Fitting an antibody to an acidic turn of a DUF1425 protein

The site on the DUF1425 domain-containing protein from Truepera sp. posed a problem of mixed chemistry. An aspartate-rich turn lay between strands bearing aliphatic and aromatic side chains, so an antibody Fv had to cover nonpolar surface beside carboxylates that are costly to remove from water. All structures and outcomes here came from computation, and none was measured in an assay.

Target sequence: MPLAISRTLAGLALLALSSCAFTYLPLIPEARTLPPSLDLRGSVGLIQDGDSLALHLTLREVPAADWLAVQWYDPNNRIVASESIWLDPSSAGATRVLFLPAEATWQPGLWRAVVSFQGQVVRQFSLAVEAG

Starting Fv, numbered sequentially along each chain: VH: QVQLQQSDAELVKPGASVKISCKASGYSFTSYRMHWVKQKPEQGLEWIGYIIVSTGDTKYNEKFKGKATLTADKSSSTAYMQLNSLTSEDSAVYFCKMGFPFYWGQGTTLTVSS VL: DIVMTQSQKFMSTSLGNRVSVTCKASQNVRTLVAWFQQKPGQSPKTLIYSAKYRLSGVPDRFTGSGSGTDFTLTINNVQSEDLAEYFCQQNSRFPYTFGGGTKLEIK

Computed backbone of the complex, before any changes:
């Protein structure tokens, strides 16, 4: 009886030590070179209208043809919507407007739009929405 | 390319009900709220409410609770507004409208007469 | 409810002039005001949202300004196609409410 109990306790102790040795390993490949950045300087950013948001982007320079992606974060820091638009270098000089999809649950607090291009985060926009 | 096509004008008697449709095309129907607006010449524009098409959730102007019921059919990309217990005060032009990016239907004229 | 007041129901002007359509909110609505144009027999068209942001396709002679309770739609260099009724709307608090409208005419 005492030896069997000791081996069971030793097994539980080994599992506890395994949980303490957690190591984070990035699964995303390390970038060898960074592509030229999409230039969004001078963009207005997030604008509210009613229970909705518009993201106003000024495309100063578009270095290559690819998808621009937008991830919408709610005040609880959850991704609640994602959108993509196709850009190419001829898009430079344009203003693009993207809208928060309606399925996002509207709430007061800090909203964010995270803009990515070619797999790289280019910029984040935020707007604090007040309780009505 | 975005179009909101509303159903034809209606002539109805007091006490009846009517269901106005708004068929959407040229955008992702479930991505945006659908608003409804009433217009009378002397009283201008009144916001009735909206529906979140993806969930069916609604918000009403208190003035129109019990008068208006907003619904949507995702499979046909069509929003609906039902108006109940019609009186002459319900005679108006009714619009569907997207919240963003702000497209308006052509309007549906409702005439309630005895 | 927030009352949106357009004190001038009717305005006359000449081609090429500047006109200003005003809208006053009964409470602070921050910048959450939109402006609409409606020509006779047509549905409204949104011109401006969040007080000053022009929609794509709206001529730059239309400008919006204001915050809090006082809002203005300015039309520079008035054209014949600008003859319409103009409405403001607040969308800061439910229920969303419209101004009574201002009809613009050219004399």
């Amino acid at each position: 009886m005492p030896l069997a109990i000791s081996r069971t306790l030793a097994g539980l102790a080994l599992l506890a030590l395994s949980s303490c040795a957690f190591t984070y390993l990035p699964l995303i490949p390390e970038a060898r070179t960074l592509p030229p950045s999409l230039d969004l300087r001078g963009s207005v950013g997030l604008i509210q209208d009613g229970d909705s948001l518009a993201l106003h982007l000024t495309l100063r320079e578009v270095p290559a043809a690819d998808w621009l992606a937008v991830q919408w974060y709610d005040p609880n820091n959850r991704i609640v919507a994602s959108e993509s638009i196709w850009l190419d270098p001829s898009s430079a000089g344009a203003t693009r407007v993207l809208f928060l999809p309606a399925e996002a649950t509207w709430q007061p607090g800090l909203w964010r739009a995270v803009v990515s291009f070619q797999g790289q985060v280019v910029r984040q926009f935020s707007l604090a929405v007040e309780a009505g | 390319q975005v179009q909101l096509q509303q159903s034809d004008a209606e002539l109805v008697k007091p006490g009846a009900s009517v269901k106005i449709s708004c068929k959407a095309s040229g955008y992702s129907f479930t991505s945006y709220r659908m608003h409804w607006v009433k217009q009378k010449p002397e009283q201008g524009l009144e916001w009735i409410g909206y529906i979140i098409v993806s969930t069916g959730d609604t918000k009403y102007n208190e003035k129109f609770k019990g008068k208006a019921t907003l619904t949507a059919d995702k499979s046909s990309s069509t929003a609906y507004m039902q108006l109940n217990s019609l009186t002459s005060e319900d005679s108006a032009v009714y619009f569907c409208k997207m919240g963003f990016p702000f497209y308006w239907g052509q309007g549906t004229t409702l005439t309630v007469s005895s | 409810d927030i009352v949106m007041t357009q004190s001038q129901k009717f305005m006359s002007t000449s081609l090429g002039n500047r006109v200003s359509v005003t809208c006053k909110a009964s409470q602070n609505v921050r910048t959450l005001v939109a402006w609409f144009q409606q020509k006779p027999g047509q549905s409204p068209k949104t011109l401006i949202y969040s007080a000053k942001y022009r929609l794509s396709g709206v001529p730059d002679r239309f400008t919006g300004s204001g915050s809090g309770t006082d809002f203005t739609l300015t039309i520079n260099n008035v054209q014949s196609e600008d003859l319409a009724e103009y409405f403001c709307q607040q969308n800061s608090r439910f229920p969303y409410t419209f101004g009574g409208g201002t009809k613009l005419e050219i004399k």

The first trial made the heavy-chain swap F100H, and the predicted effect was positive. Phe100 had lain against target Asp49, Ser52, Leu53, Ala54 and Phe99. Histidine kept the packing with Asp49 and Phe99 and added a hydrogen bond to Asp49, although heavy-chain Arg33 lost its salt bridge to target Asp51. A more compact side chain may have suited this CDR-H3 position. The variant became the incumbent, the design on which further swaps were made and judged.

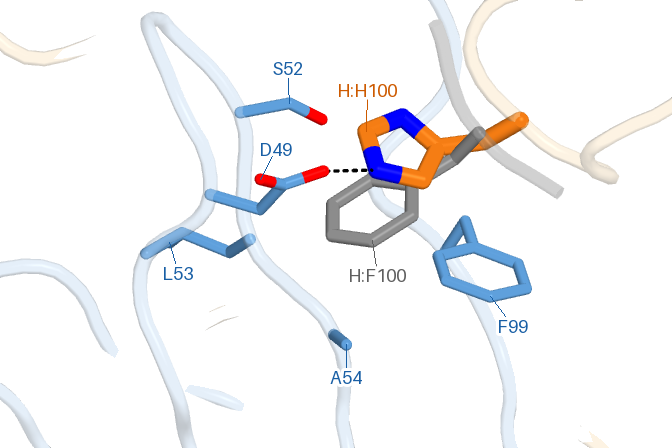
Heavy-chain F100H, with the old side chain gray, the new one orange, and target Asp49, Ser52, Leu53, Ala54 and Phe99 blue. Dashes in these pictures mark polar contacts in a single prediction; only those that persist from model to model count as bonds in the text.

With heavy-chain R33L/light-chain F94Y, predicted binding was greatly reduced. Arg33, in CDR-H1, had only grazed target Asp51, Ala102 and Trp106, whereas leucine packed against Ala102. In CDR-L3, Tyr94 exchanged packing against Asp51 for a hydrogen bond to it. These contacts did not explain the loss, and neither swap could be blamed alone.

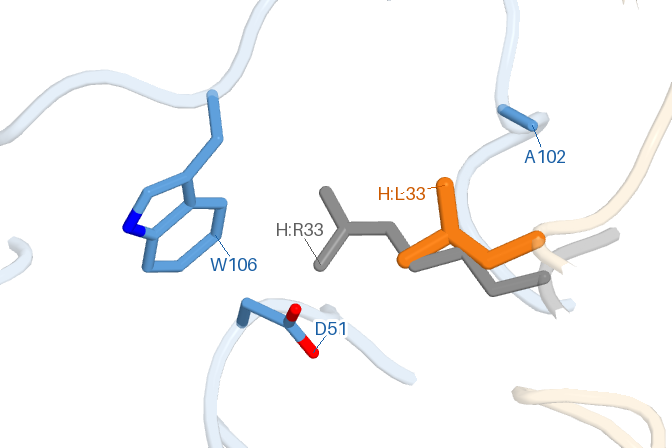
Heavy-chain R33L beside target Asp51, Ala102 and Trp106.

Heavy-chain Y50F/light-chain Y53L was predicted to bind worse. Phe50 made fuller contact with target Asp51 than tyrosine had, while Leu53, in CDR-L2, retained target Ile47 and His56 but no longer reached Val44. Light-chain Ser50 also lost its hydrogen bond to the backbone of target Gln48. Poorer coverage of the nonpolar patch was one possible cause, but the swaps were not separated.

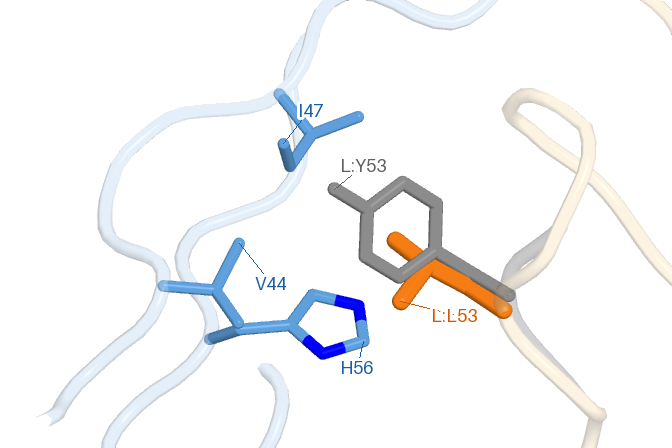
Light-chain Y53L with target Val44, Ile47 and His56.

Light-chain F94K improved predicted binding. Where phenylalanine had simply rested against target Asp51, lysine formed a salt bridge, and heavy-chain Tyr50 gained a hydrogen bond to the same aspartate. A flexible cation probably complemented this carboxylate better than an aromatic ring did. Lys94 joined heavy-chain His100 in the incumbent.

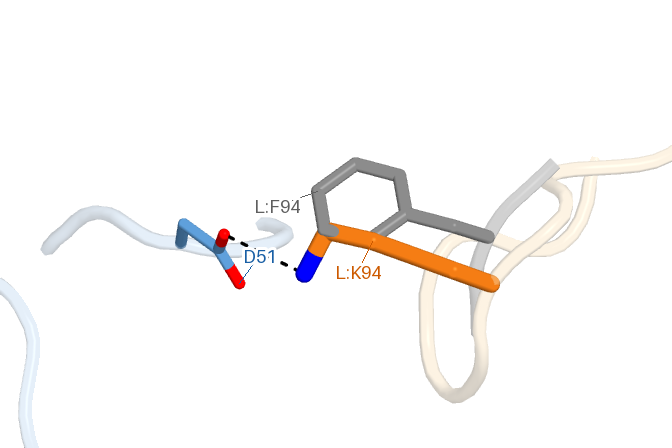
Light-chain F94K next to target Asp51.

The next trial, light-chain Y53F, left predicted binding essentially unchanged. Both rings covered target Val44, Ile47 and His56, which suggested that the hydroxyl contributed little. The incumbent kept its tyrosine.

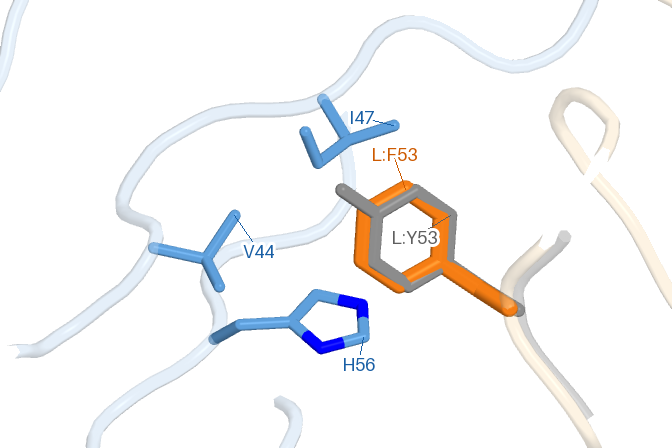
Light-chain Y53F with target Val44, Ile47 and His56.

For light-chain N91L, the predicted effect was strongly negative. Asn91, in CDR-L3, had hydrogen-bonded to target Asp49 and the backbone of Gly50. Leucine, similar in size but nonpolar, preserved only the packing against Gly50. Depriving the turn of polar partners was the likely cost, and a restored salt bridge between heavy-chain Arg33 and target Asp51 did not make up for it.

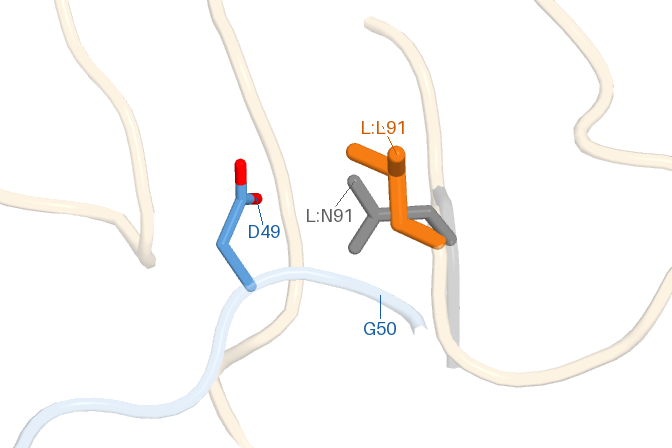
Light-chain N91L beside target Asp49 and Gly50.

Light-chain L32S/Y53F was expected to be a weaker binder. Leu32, in CDR-L1, had packed against target Gln48, whereas serine hydrogen-bonded to the backbone of Gly50. Heavy-chain Arg33 and Tyr50 lost hydrogen bonds to target Asp51, although Arg33 gained a salt bridge there. Because Y53F again preserved its contacts and had been neutral alone, L32S was the probable cause, perhaps through the loss of leucine's fit against Gln48.

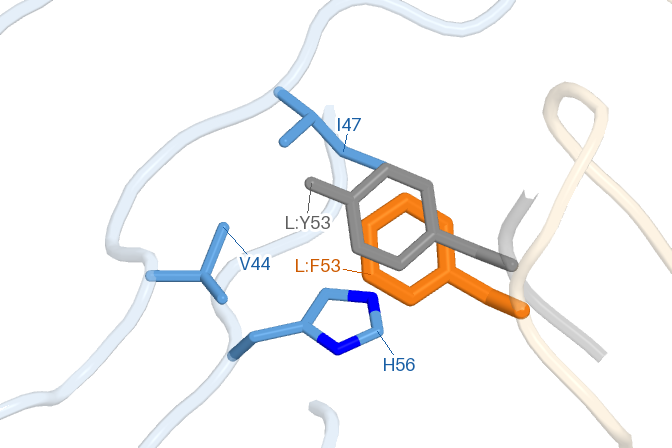
Light-chain Y53F, one of the paired swaps, with target Val44, Ile47 and His56.

Light-chain N91Y was predicted to bind far worse. The tyrosine could not be placed reliably, so what replaced asparagine's hydrogen bonds to target Asp49 and Gly50 remained uncertain. A large ring may have been unable to reproduce the geometry of the small amide.

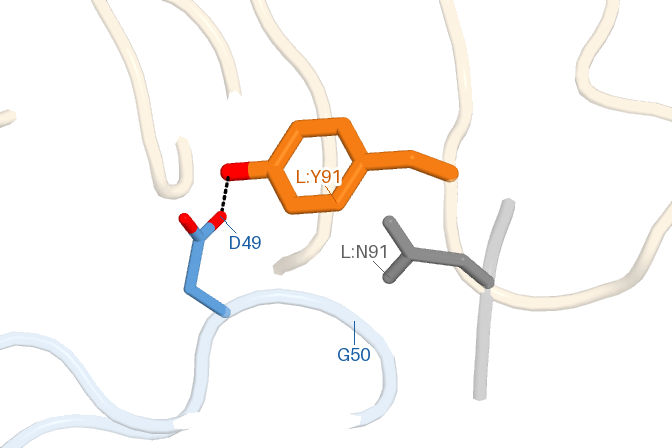
Light-chain N91Y near target Asp49 and Gly50.

Light-chain L32K sharply reduced predicted binding. Lysine kept leucine's contact with target Gln48 and even added a hydrogen bond, but light-chain Ser50 lost its bond to the Gln48 backbone, and heavy-chain Phe102 lost its packing against target Asp49. The long, charged side chain may have disturbed the fit of its neighbours.

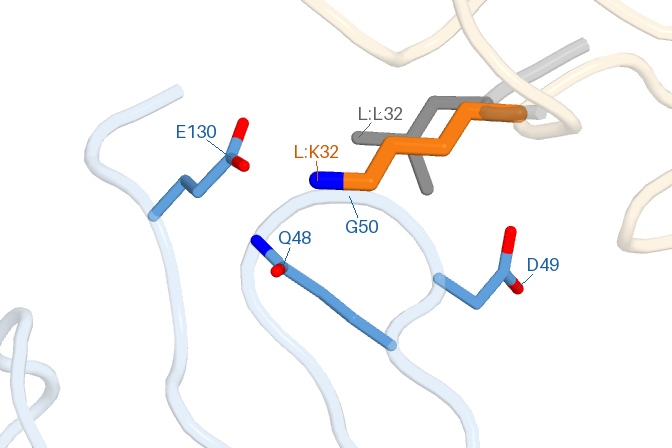
Light-chain L32K among target Gln48, Asp49, Gly50 and Glu130.

Heavy-chain S54G/H100P was expected to be a stronger binder. Ser54, in CDR-H2, had touched target Glu103, while glycine made no lasting contact. Pro100 stayed against target Phe99 but gave up histidine's hydrogen bond and packing with Asp49. The contacts therefore offered no explanation for the gain. A compact, rigid proline or a more permissive glycine might have improved loop shape, but neither was tested alone. Both passed into the incumbent.

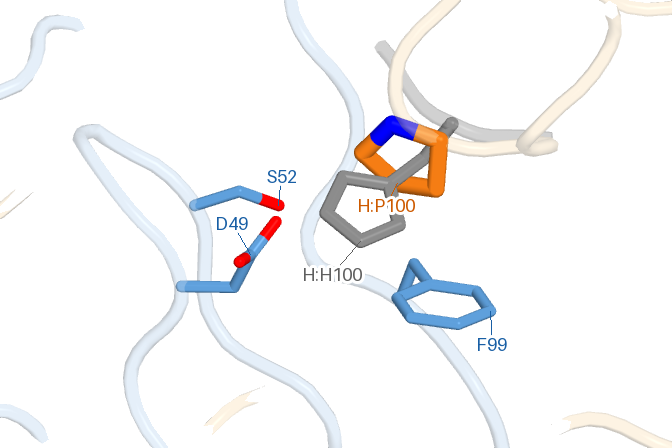
Heavy-chain H100P with target Asp49, Ser52 and Phe99.

The combination heavy-chain P100H/light-chain N91L had a large negative predicted effect. Histidine extended proline's contact with target Phe99 to Asp49 and Ser52, without recovering its earlier hydrogen bond. Leu91 again forfeited the bonds to target Asp49 and Gly50. The earlier result for N91L made it the likelier cause, although removing proline could have contributed.

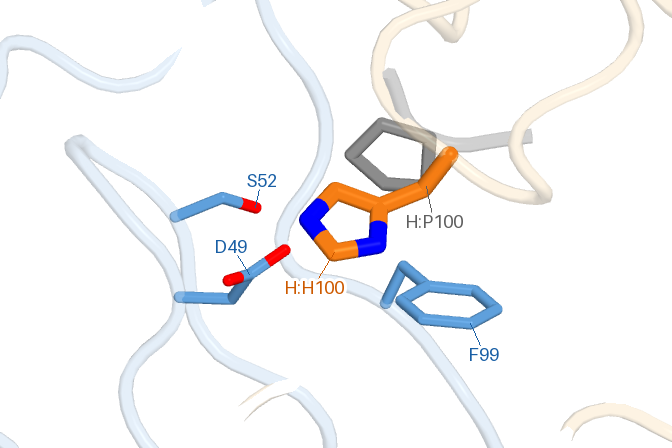
Heavy-chain P100H with target Asp49, Ser52 and Phe99.

After light-chain L32V, predicted binding was much reduced. The shorter, beta-branched valine packed against target Asp49 instead of Gln48. Light-chain Ser50 and Asn91 lost their hydrogen bonds to the target backbone at Gln48 and Gly50, respectively. Hydrophobicity alone thus seemed insufficient, and leucine's shape probably helped to keep nearby polar groups aligned.

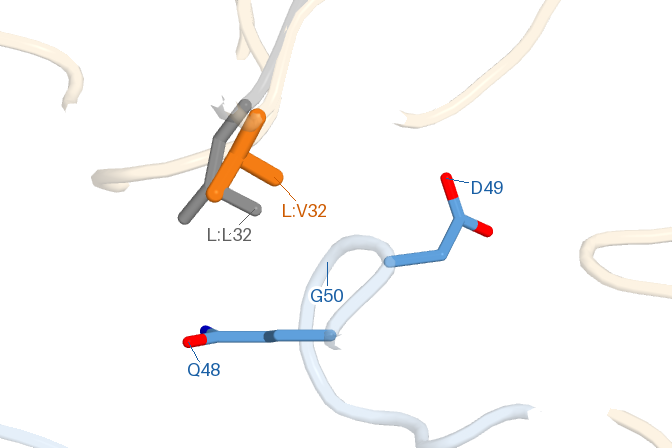
Light-chain L32V beside target Gln48, Asp49 and Gly50.

Heavy-chain Y32D/R33N was predicted to bind much worse. Position 32 only brushed target Ala102 with either side chain. Arg33 had packed against target Asp51 and hydrogen-bonded to its backbone, whereas asparagine scarcely reached it, and light-chain Tyr96 also lost a bond to Asp51. Adding an anion while removing a cation plausibly suited this acidic surface poorly, though the share of each swap was unresolved.

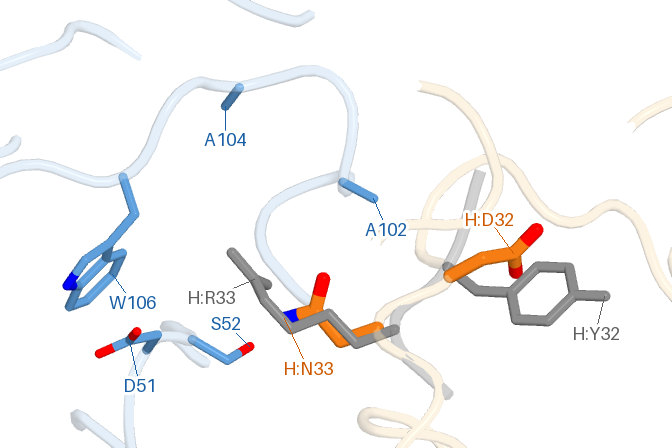
Heavy-chain Y32D/R33N with target Asp51, Ser52, Ala102, Ala104 and Trp106.

Heavy-chain P100R was expected to be a far weaker binder. Arginine kept the contact with target Phe99 and gained a salt bridge to Asp49 and a hydrogen bond to its backbone. Meanwhile, heavy-chain Tyr50 and Phe102 lost packing against target Asp51 and Asp49, respectively. The cost of accommodating so large a side chain may have outweighed the favorable charge.

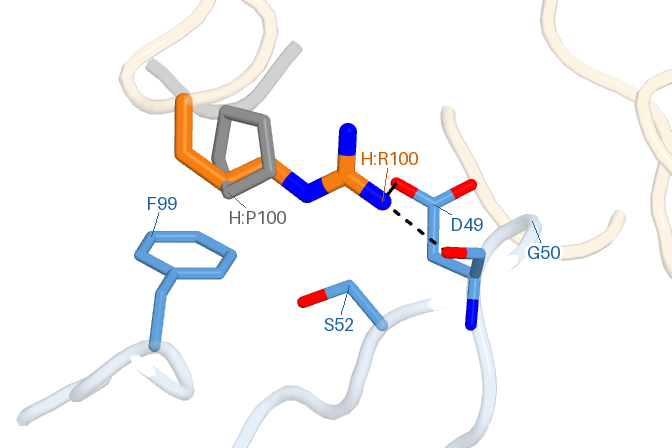
Heavy-chain P100R among target Asp49, Gly50, Ser52 and Phe99.

The best design overall carried heavy-chain S54G/F100P and light-chain F94K. It was predicted to bind far better than the starting Fv, and its interface was modelled with confidence.

Final Fv: VH: QVQLQQSDAELVKPGASVKISCKASGYSFTSYRMHWVKQKPEQGLEWIGYIIVGTGDTKYNEKFKGKATLTADKSSSTAYMQLNSLTSEDSAVYFCKMGPPFYWGQGTTLTVSS VL: DIVMTQSQKFMSTSLGNRVSVTCKASQNVRTLVAWFQQKPGQSPKTLIYSAKYRLSGVPDRFTGSGSGTDFTLTINNVQSEDLAEYFCQQNSRKPYTFGGGTKLEIK

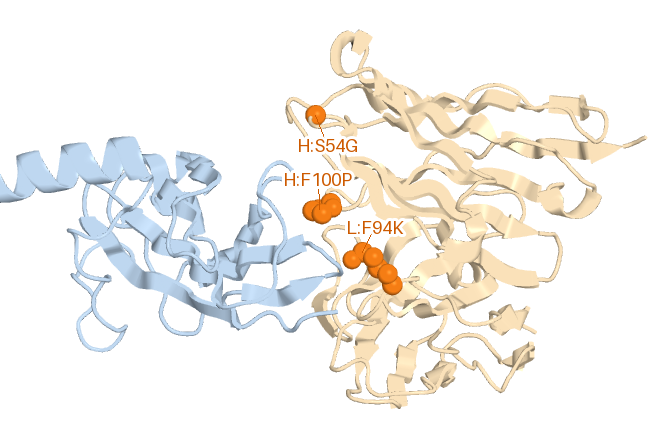
The final complex, with the target pale blue, the binder pale orange and the side chains that differ from the start as orange spheres.

Taken together, the predictions favored precisely placed polar partners for the target's acidic turn. Light-chain Asn91 supplied a small amide for target Asp49 and Gly50, and light-chain Lys94 supplied a cation for target Asp51, which was also held by heavy-chain Arg33 and Tyr50 and light-chain Tyr96. Around the turn, they favored leucine at light-chain position 32 against target Gln48 and an aromatic ring at light-chain position 53 over target Val44, Ile47 and His56. Against target Phe99, they preferred a compact residue at heavy-chain position 100, with proline faring best in the company of heavy-chain Gly54.

The predictions argued against nonpolar or bulky replacements for light-chain Asn91, shorter or charged replacements for light-chain Leu32, combinations that removed heavy-chain Arg33, and arginine at heavy-chain position 100. Even on this acidic site, added positive charge was predicted to help only where it met a carboxylate and left the surrounding contacts intact.